Scientist: The target is a deoxynucleotide monophosphate kinase from Rhodobacterales: MDPKNNRPWAARCAADSKRPPRILVIGHGRHGKDTAAAMLAKATRGSFVSSSEFAAQKAVFPLVSDLYPDWKAAYADRANHRELWYHAIRAYNLRPGPTLTEQILADHDIYVGMRSRAEFERSRNLFDLVIWVDRSKVLPPEQGYSMELTVEDADWVLDNNRCLKQLEVQTVAVVLEYCW

The starting design is a 73-residue minibinder: SEERKRLKKELAEIKQPLSPNHEEFRKKVQAGASDKELFEVLKKFNSKERRELAKRFSVEVTYFIFDIIRDNR

Here is the predicted structure of the unmutated complex.
Amino acid sequence: MDPKNNRPWAARCAADSKRPPRILVIGHGRHGKDTAAAMLAKATRGSFVSSSEFAAQKAVFPLVSDLYPDWKAAYADRANHRELWYHAIRAYNLRPGPTLTEQILADHDIYVGMRSRAEFERSRNLFDLVIWVDRSKVLPPEQGYSMELTVEDADWVLDNNRCLKQLEVQTVAVVLEYCW
Amino acid sequence: SEERKRLKKELAEIKQPLSPNHEEFRKKVQAGASDKELFEVLKKFNSKERRELAKRFSVEVTYFIFDIIRDNR
Repeated sequence: MDPKNNRPWAARCAADSKRPPRILVIGHGRHGKDTAAAMLAKATRGSFVSSSEFAAQKAVFPLVSDLYPDWKAAYADRANHRELWYHAIRAYNLRPGPTLTEQILADHDIYVGMRSRAEFERSRNLFDLVIWVDRSKVLPPEQGYSMELTVEDADWVLDNNRCLKQLEVQTVAVVLEYCW
Repeated sequence: SEERKRLKKELAEIKQPLSPNHEEFRKKVQAGASDKELFEVLKKFNSKERRELAKRFSVEVTYFIFDIIRDNR
């Protein structure tokens, strides 16, 4: 993996986009993607929603609305039905219409938790920056079909193997470099 | 503002030599330059200079720098 640490800030600043940068945050489960996304959102005045909760509402619950009282119940049970969630999300994004990524980016700036190679390839050009959050010295990588992306897909790696303050320092540094 | 006072204090605490752009920024802050004037100096920073700035400032001051940039570009 070769993060792009020398991307010219002045070119982005001179172009003067008033919108926050569009950022994709990826990494293994429990490696701190939501924490990093919150710090990025603060630094950029951007916003994010949980992509998994959004997917629960849009892609999964409609398929199982006869089995759960609401999308929150389906979401709470997702660990017991990982294959259903994988295939439901994939099928949703193949529909003729906007993908979950496109829908989230219509109202938010940061997408958290993309796992599919196909979705990443389709969506990469929608993002200004791809960030991998790594906590692999503390937690093992996930197994199985749930994570198809690797650190090599990212422009920048945030090291989340130390304290929360150290993560925040790295987060503001990446914003200073890429997203001015 | 509280943020401006903190920025002044943190700039005064930097002991080692920095680039000419960093020194211009420091001088403008100490002289009470407007946010717009500060933005015009910040525009000149290259990526290395921006990285060095982040190493010296607290995250709170860094967030204030982001506000200056967003509000004046």

Where do they meet?

Colleague: The site includes the target's helical stretch from Lys165 to Tyr178, the terminal Trp180, and a neighbouring helix end and loop from Lys42 to Arg45. The binder faces it mainly with helices 4 and 5. Every structure here, and every gain, loss or unchanged result, is computed rather than measured.

Scientist: Call the best design so far the baseline. What does the binder mutation p.Tyr63Phe do in the first round?

Colleague: The design is less likely to bind, by the model. In helix 5, Tyr63 rests against the target's Lys42, Ala43 and Val172 and hydrogen bonds to its Glu168. Phenylalanine lacks the hydroxyl for that bond, a plausible cause, though the mutant complex is too uncertain to inspect. Tyrosine stays.

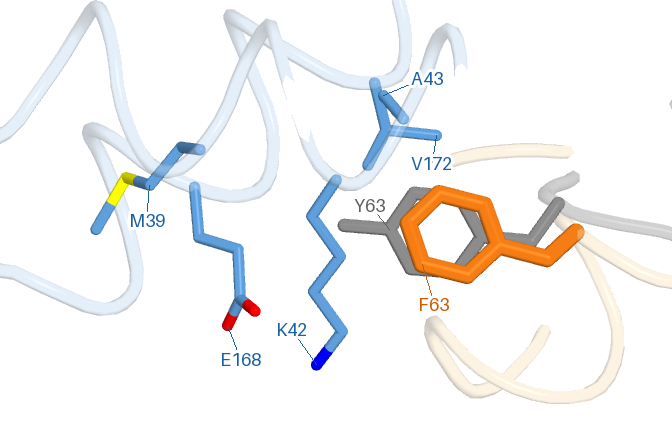
The mutation p.Tyr63Phe near target Lys42, Glu168 and Val172, with the old side chain gray, the new one orange and target residues blue. The close-ups each come from a single predicted structure, whose polar contacts are dashed; only those that persist from model to model count as bonds in the text.

Scientist: What about p.Asp67Gln, a turn further along?

Colleague: The model rates binding less likely, so aspartate remains. It forms a salt bridge with target Arg45, which neutral glutamine cannot do. The missing charge probably matters, but there is no reliable placement of the mutant to confirm that.

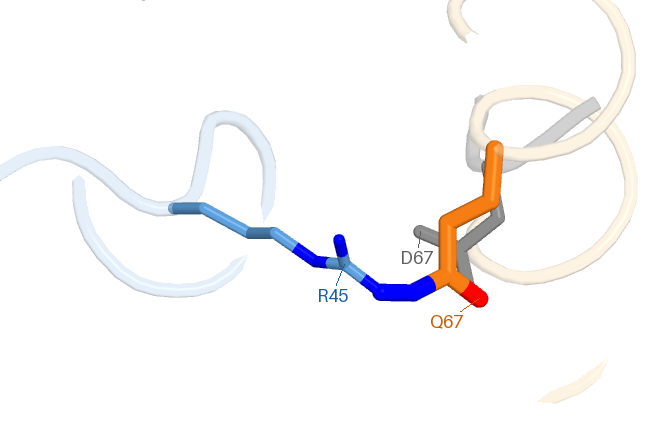
The mutation p.Asp67Gln beside target Arg45.

Scientist: And its neighbour, with p.Phe66Leu?

Colleague: Binding becomes far more likely, by the model, and this is the new baseline. Phenylalanine touches the target's Ala43, Val172, Val175 and Leu176. Leucine keeps Val175 and Leu176, while binder Leu53 also reaches target Leu176. A smaller side chain may let the helices settle differently in this particular design, though the contacts hardly explain so large a gain.

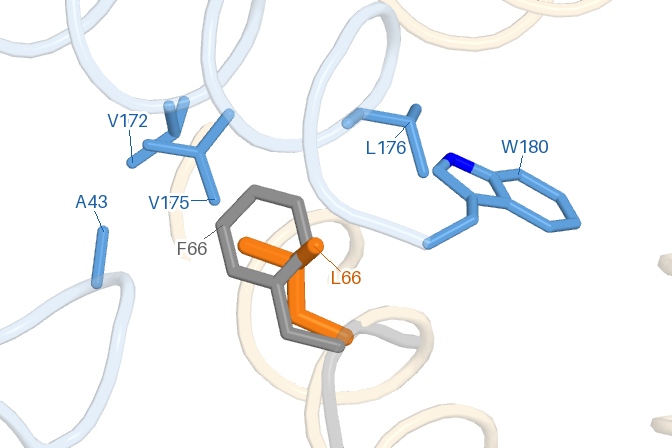
The mutation p.Phe66Leu among target Ala43, Val172, Val175 and Leu176.

Scientist: How does p.Arg70Leu fare, late in helix 5?

Colleague: It makes the design more likely to bind in the prediction, and it is carried forward. Arginine hydrogen bonds to the backbone of target Ala43 but puts a positive charge beside target Arg45. Leucine simply lies against Arg45. Relief from repulsion seems to outweigh losing that bond and the one from binder Arg73 to the backbone of target Cys179.

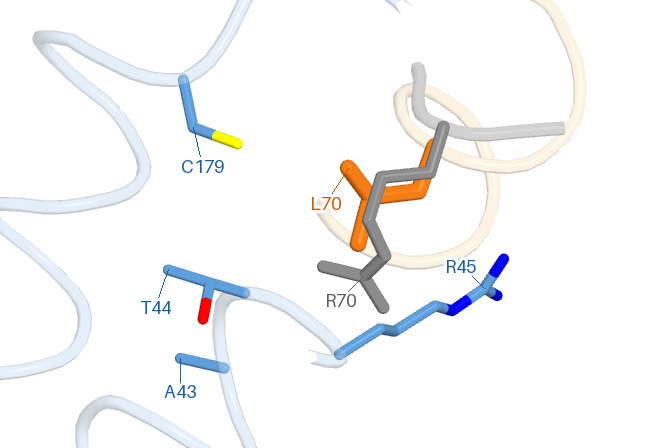
The mutation p.Arg70Leu near target Ala43, Thr44 and Arg45.

Scientist: What happens with p.Ser47Arg/p.Leu66Phe?

Colleague: By the model, this pair is more likely to bind, and both mutations enter the baseline. In helix 4, Ser47 only grazes target Glu177. The longer arginine forms a salt bridge with it, lies against target Tyr178, and hydrogen bonds to Tyr178 and the backbone of target Asn5.

Binder Phe66 touches the same residues that leucine does in the preceding baseline. Elsewhere, binder Arg50 gains a hydrogen bond to the backbone of target Leu176, and binder Ala54 and Leu70 now meet target Leu176 and Thr44, respectively. This round alone cannot divide the credit.

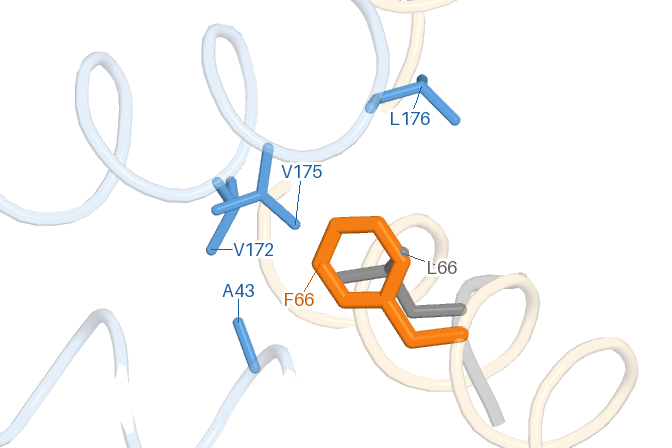
The mutation p.Leu66Phe among target Ala43, Val172, Val175 and Leu176.

Scientist: And p.Val59Pro/p.Leu70Tyr, toward opposite ends of helix 5?

Colleague: That design is predicted less likely to bind, so the baseline holds. Proline keeps valine's contacts with target Lys165, Glu168 and Val169 but loses Val172. Tyrosine adds a hydrogen bond to the backbone of target Ala43, while binder Arg73 loses contacts with target Lys18. Either mutation could be responsible.

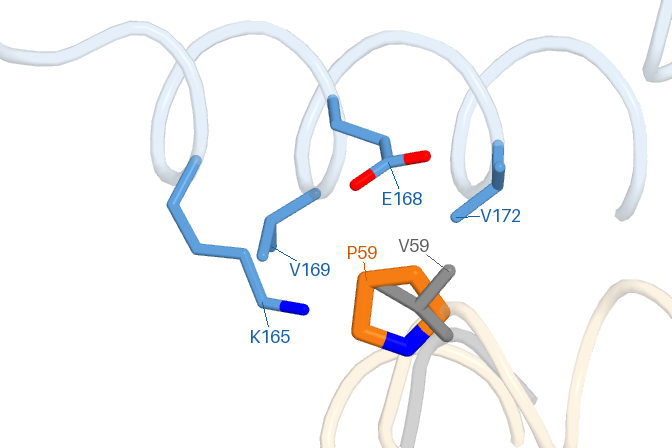
The mutation p.Val59Pro facing target Lys165, Glu168, Val169 and Val172.

Scientist: What comes of p.Val41Ala/p.Phe66Leu?

Colleague: The model makes it less likely to bind, and neither is kept. Binder position 41, in helix 3, has no lasting contact with the target either way. Leu66 loses target Val172. The bond from binder Arg50 to target Leu176 also goes, as does a salt bridge from binder Glu60 to target Lys165.

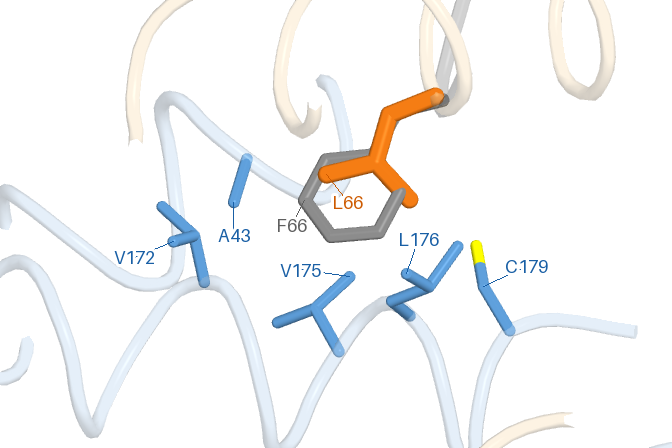
The mutation p.Phe66Leu near target Ala43, Val172, Val175, Leu176 and Cys179.

Scientist: What does p.Phe66Leu do alone on this baseline?

Colleague: Binding is less likely, by the model, so phenylalanine stays. Leucine gives up target Ala43 and Val172, and the contacts that binder Arg50, Ala54 and Leu70 gained earlier disappear. The same mutation helps greatly when the binder has Ser47 and Arg70, so the preferred size here apparently depends on the rest of the interface.

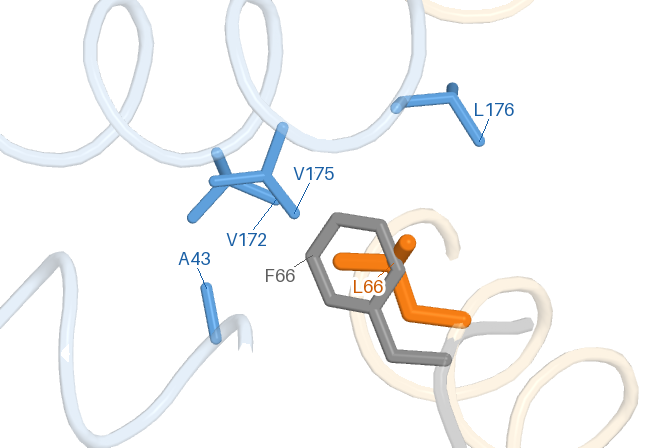
The mutation p.Phe66Leu beside target Ala43, Val172, Val175 and Leu176.

Scientist: And p.Val59Pro by itself?

Colleague: The design is far less likely to bind in the model, and valine is retained. Contact with target Val172 is again lost. Proline also lacks a backbone amide hydrogen and restricts local geometry, which may disturb helix 5. The milder drop alongside p.Leu70Tyr hints that tyrosine partly compensates there.

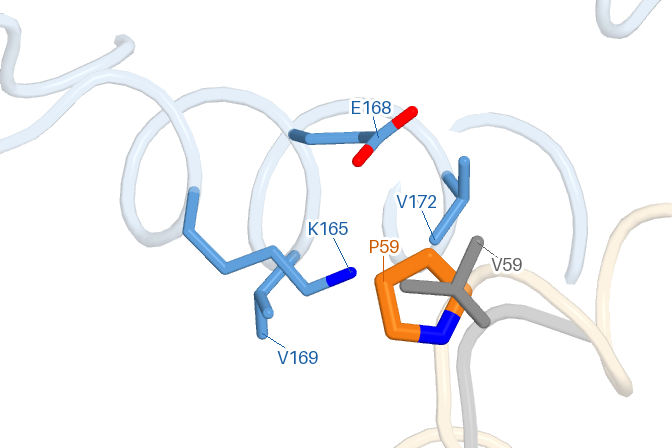
The mutation p.Val59Pro near target Lys165, Glu168, Val169 and Val172.

Scientist: How about p.Asp71Glu, also in helix 5?

Colleague: By the model, it leaves binding far less likely, and it is dropped. Both acids form a salt bridge with target Arg45, and the longer glutamate also rests against it. These contacts do not explain the loss.

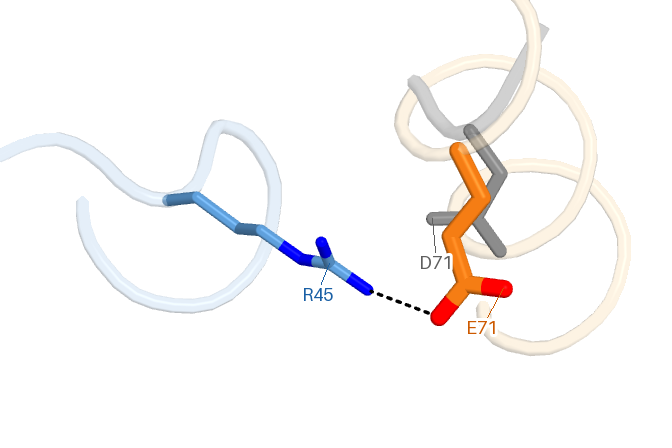
The mutation p.Asp71Glu beside target Arg45.

Scientist: What does p.Arg47Lys give?

Colleague: A design predicted less likely to bind, so arginine stays. Lysine still touches target Glu177, but without the salt bridge or the links to target Tyr178 and Asn5. Arginine's broad guanidinium group can donate hydrogen bonds in several directions, which suggests that this position needs more than a positive charge.

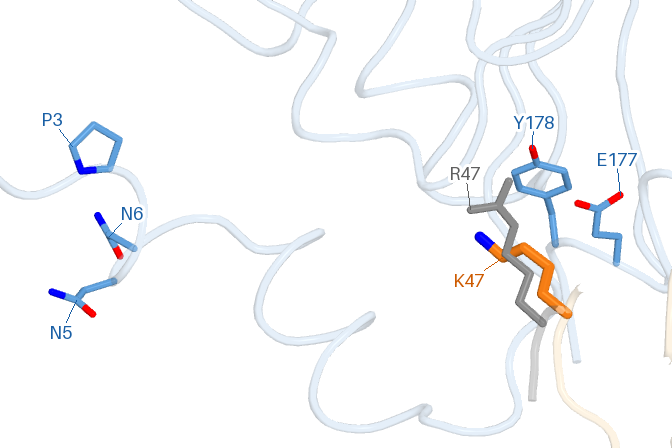
The mutation p.Arg47Lys near target Asn5, Glu177 and Tyr178.

Scientist: And the combination p.Val59Pro/p.Phe66Leu?

Colleague: The model finds it far less likely to bind, and the baseline stands. Both positions lose target Val172, and binder Arg50 loses its bond to the backbone of target Leu176. Leu66 picks up target Cys179, apparently too little to compensate. Each mutation is also unfavorable alone on this baseline.

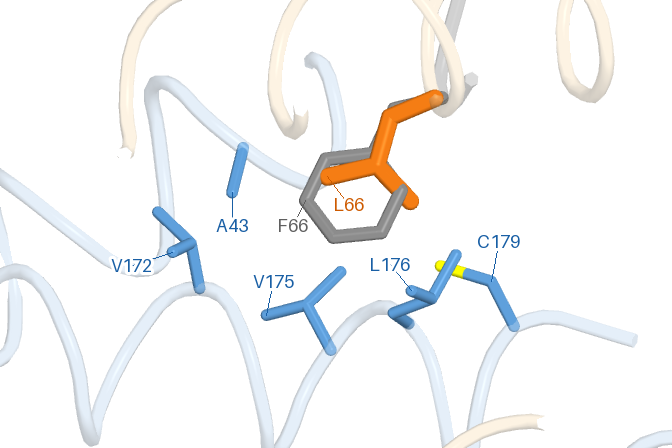
The mutation p.Phe66Leu among target Ala43, Val172, Val175, Leu176 and Cys179.

Scientist: What is the result for p.Leu53Asp/p.Val59Thr?

Colleague: Binding is computed to be less likely, and neither is adopted. Binder position 53, in helix 4, only brushes target Leu176 before and after. Thr59 hydrogen bonds to target Lys165 but loses Val169, and binder Ala54 parts from target Leu176. Polar groups may suit this hydrophobic strip poorly, although the two effects cannot be separated.

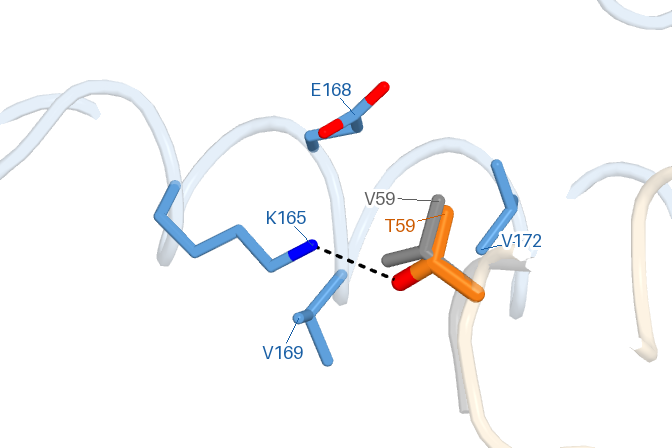
The mutation p.Val59Thr facing target Lys165, Glu168, Val169 and Val172.

Scientist: How does the round with p.Lys5Ala/p.Phe57Leu go?

Colleague: The design is about as likely to bind as before, by the model. Neither binder position, 5 in helix 1 or 57 in a loop, keeps steady contact with the target. Binder Leu53 gains contact with target Trp180 without evident benefit, and the baseline is unchanged.

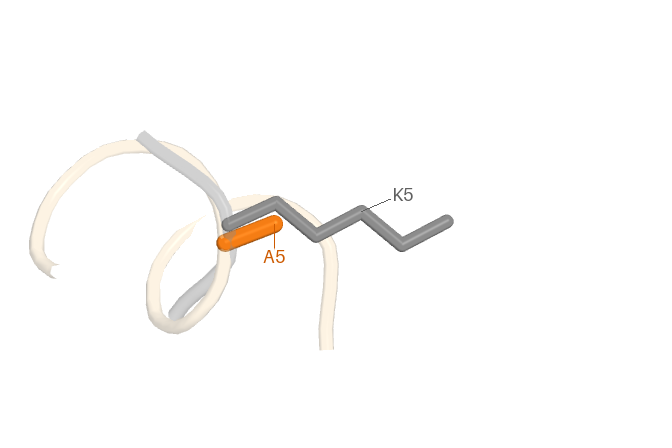
The mutation p.Lys5Ala, with no target residue close enough to draw.

Scientist: What about p.Arg47Lys/p.Leu70Arg?

Colleague: In the prediction, that pair is far less likely to bind, and it is set aside. Lys47 keeps a salt bridge with target Glu177 but loses Tyr178 and Asn5. Arg70 regains its bond to target Ala43, along with the like charge beside target Arg45. Binder Arg50 also loses its bonds to the backbone of target Leu176 and Glu177. The result agrees with the earlier single mutations at both positions.

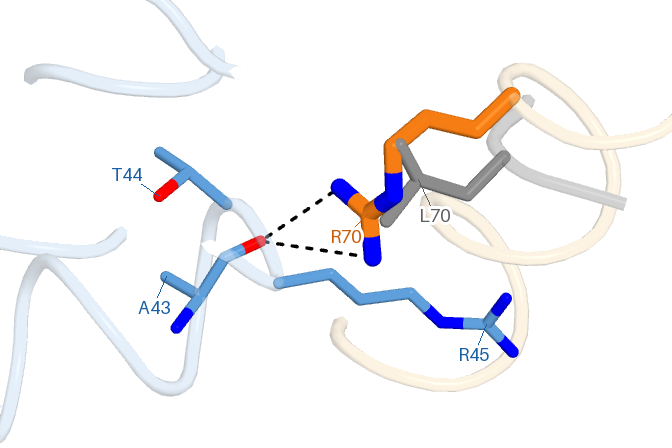
The mutation p.Leu70Arg near target Ala43, Thr44 and Arg45.

Scientist: And p.Arg51Leu/p.Ala54Glu, in helix 4?

Colleague: Far less likely to bind, by the model, so neither is carried forward. In the baseline, Arg51 forms a salt bridge with target Glu177, and Ala54 fits against target Ala173 and Leu176. The mutant sits differently, with Leu51 against target Trp156, and Glu54 pairing with target Arg162 and touching Val169 and Gln170. Losing the original bridge, crowding a charge into alanine's place, or both may displace it.

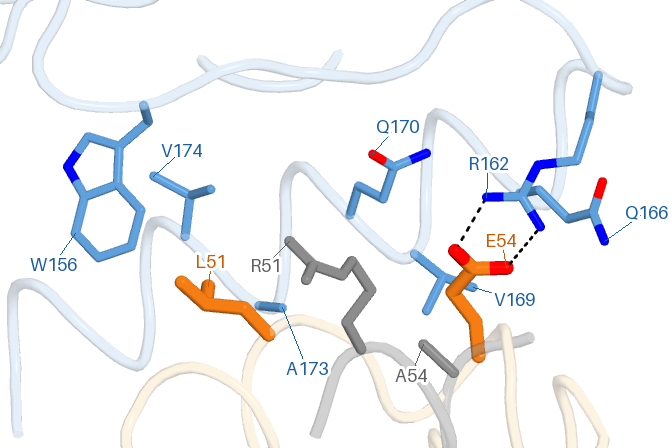
The mutations p.Arg51Leu/p.Ala54Glu, with the old binder laid onto the new pose, near target Trp156, Arg162, Val169, Gln170 and Ala173.

Scientist: What does p.Phe57Leu do alone?

Colleague: The modelled likelihood of binding is essentially unchanged, and so the baseline stays. Neither side chain engages the target steadily from this loop, which probably explains the tolerance.

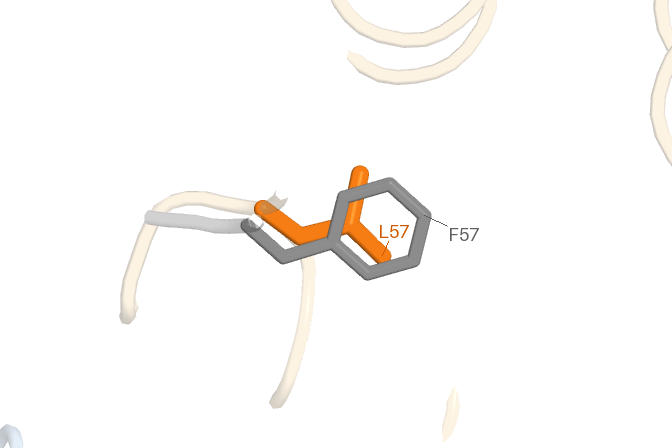
The mutation p.Phe57Leu, with no target residue close enough to draw.

Scientist: Which design is best overall?

Colleague: The one carrying p.Ser47Arg/p.Arg70Leu, with position 66 back at phenylalanine. By the model, it is far more likely to bind than the start, and its interface is predicted with confidence. Its sequence is: SEERKRLKKELAEIKQPLSPNHEEFRKKVQAGASDKELFEVLKKFNRKERRELAKRFSVEVTYFIFDIILDNR

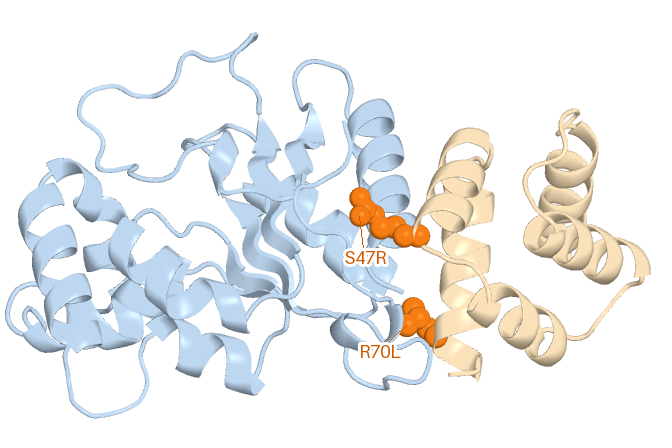
The whole final complex, with the target pale blue, the binder pale orange and the side chains that differ from the start as orange spheres.

Scientist: So what does this target want from a binder?

Colleague: The predictions favor a hydrophobic centre, with binder Ala54, Val59, Thr62, Tyr63 and Phe66 covering the target surface around Val172 and Leu176. Valine is preferred to proline at 59, and tyrosine to phenylalanine at 63, probably for its bond to target Glu168. Position 66 takes leucine or phenylalanine depending on context, with phenylalanine favored once Arg47 and Leu70 are present. Binder Leu42, Ile65 and Ile69 cover target Trp180, though no mutation tests them.

Around that centre, they favor complementary charges. Binder Arg47, Arg50 and Arg51 gather around target Glu177, with arginine better than lysine at 47. Target Arg45 is best met by the binder's short acids, Asp67 and Asp71, and its uncharged Leu70.

The changes to avoid, by the model, are proline at binder position 59, arginine at 70, glutamine at 67 and glutamate at 71. Adding polarity at 53, 54 or 59 also looks unfavorable, though that evidence comes only from paired mutations.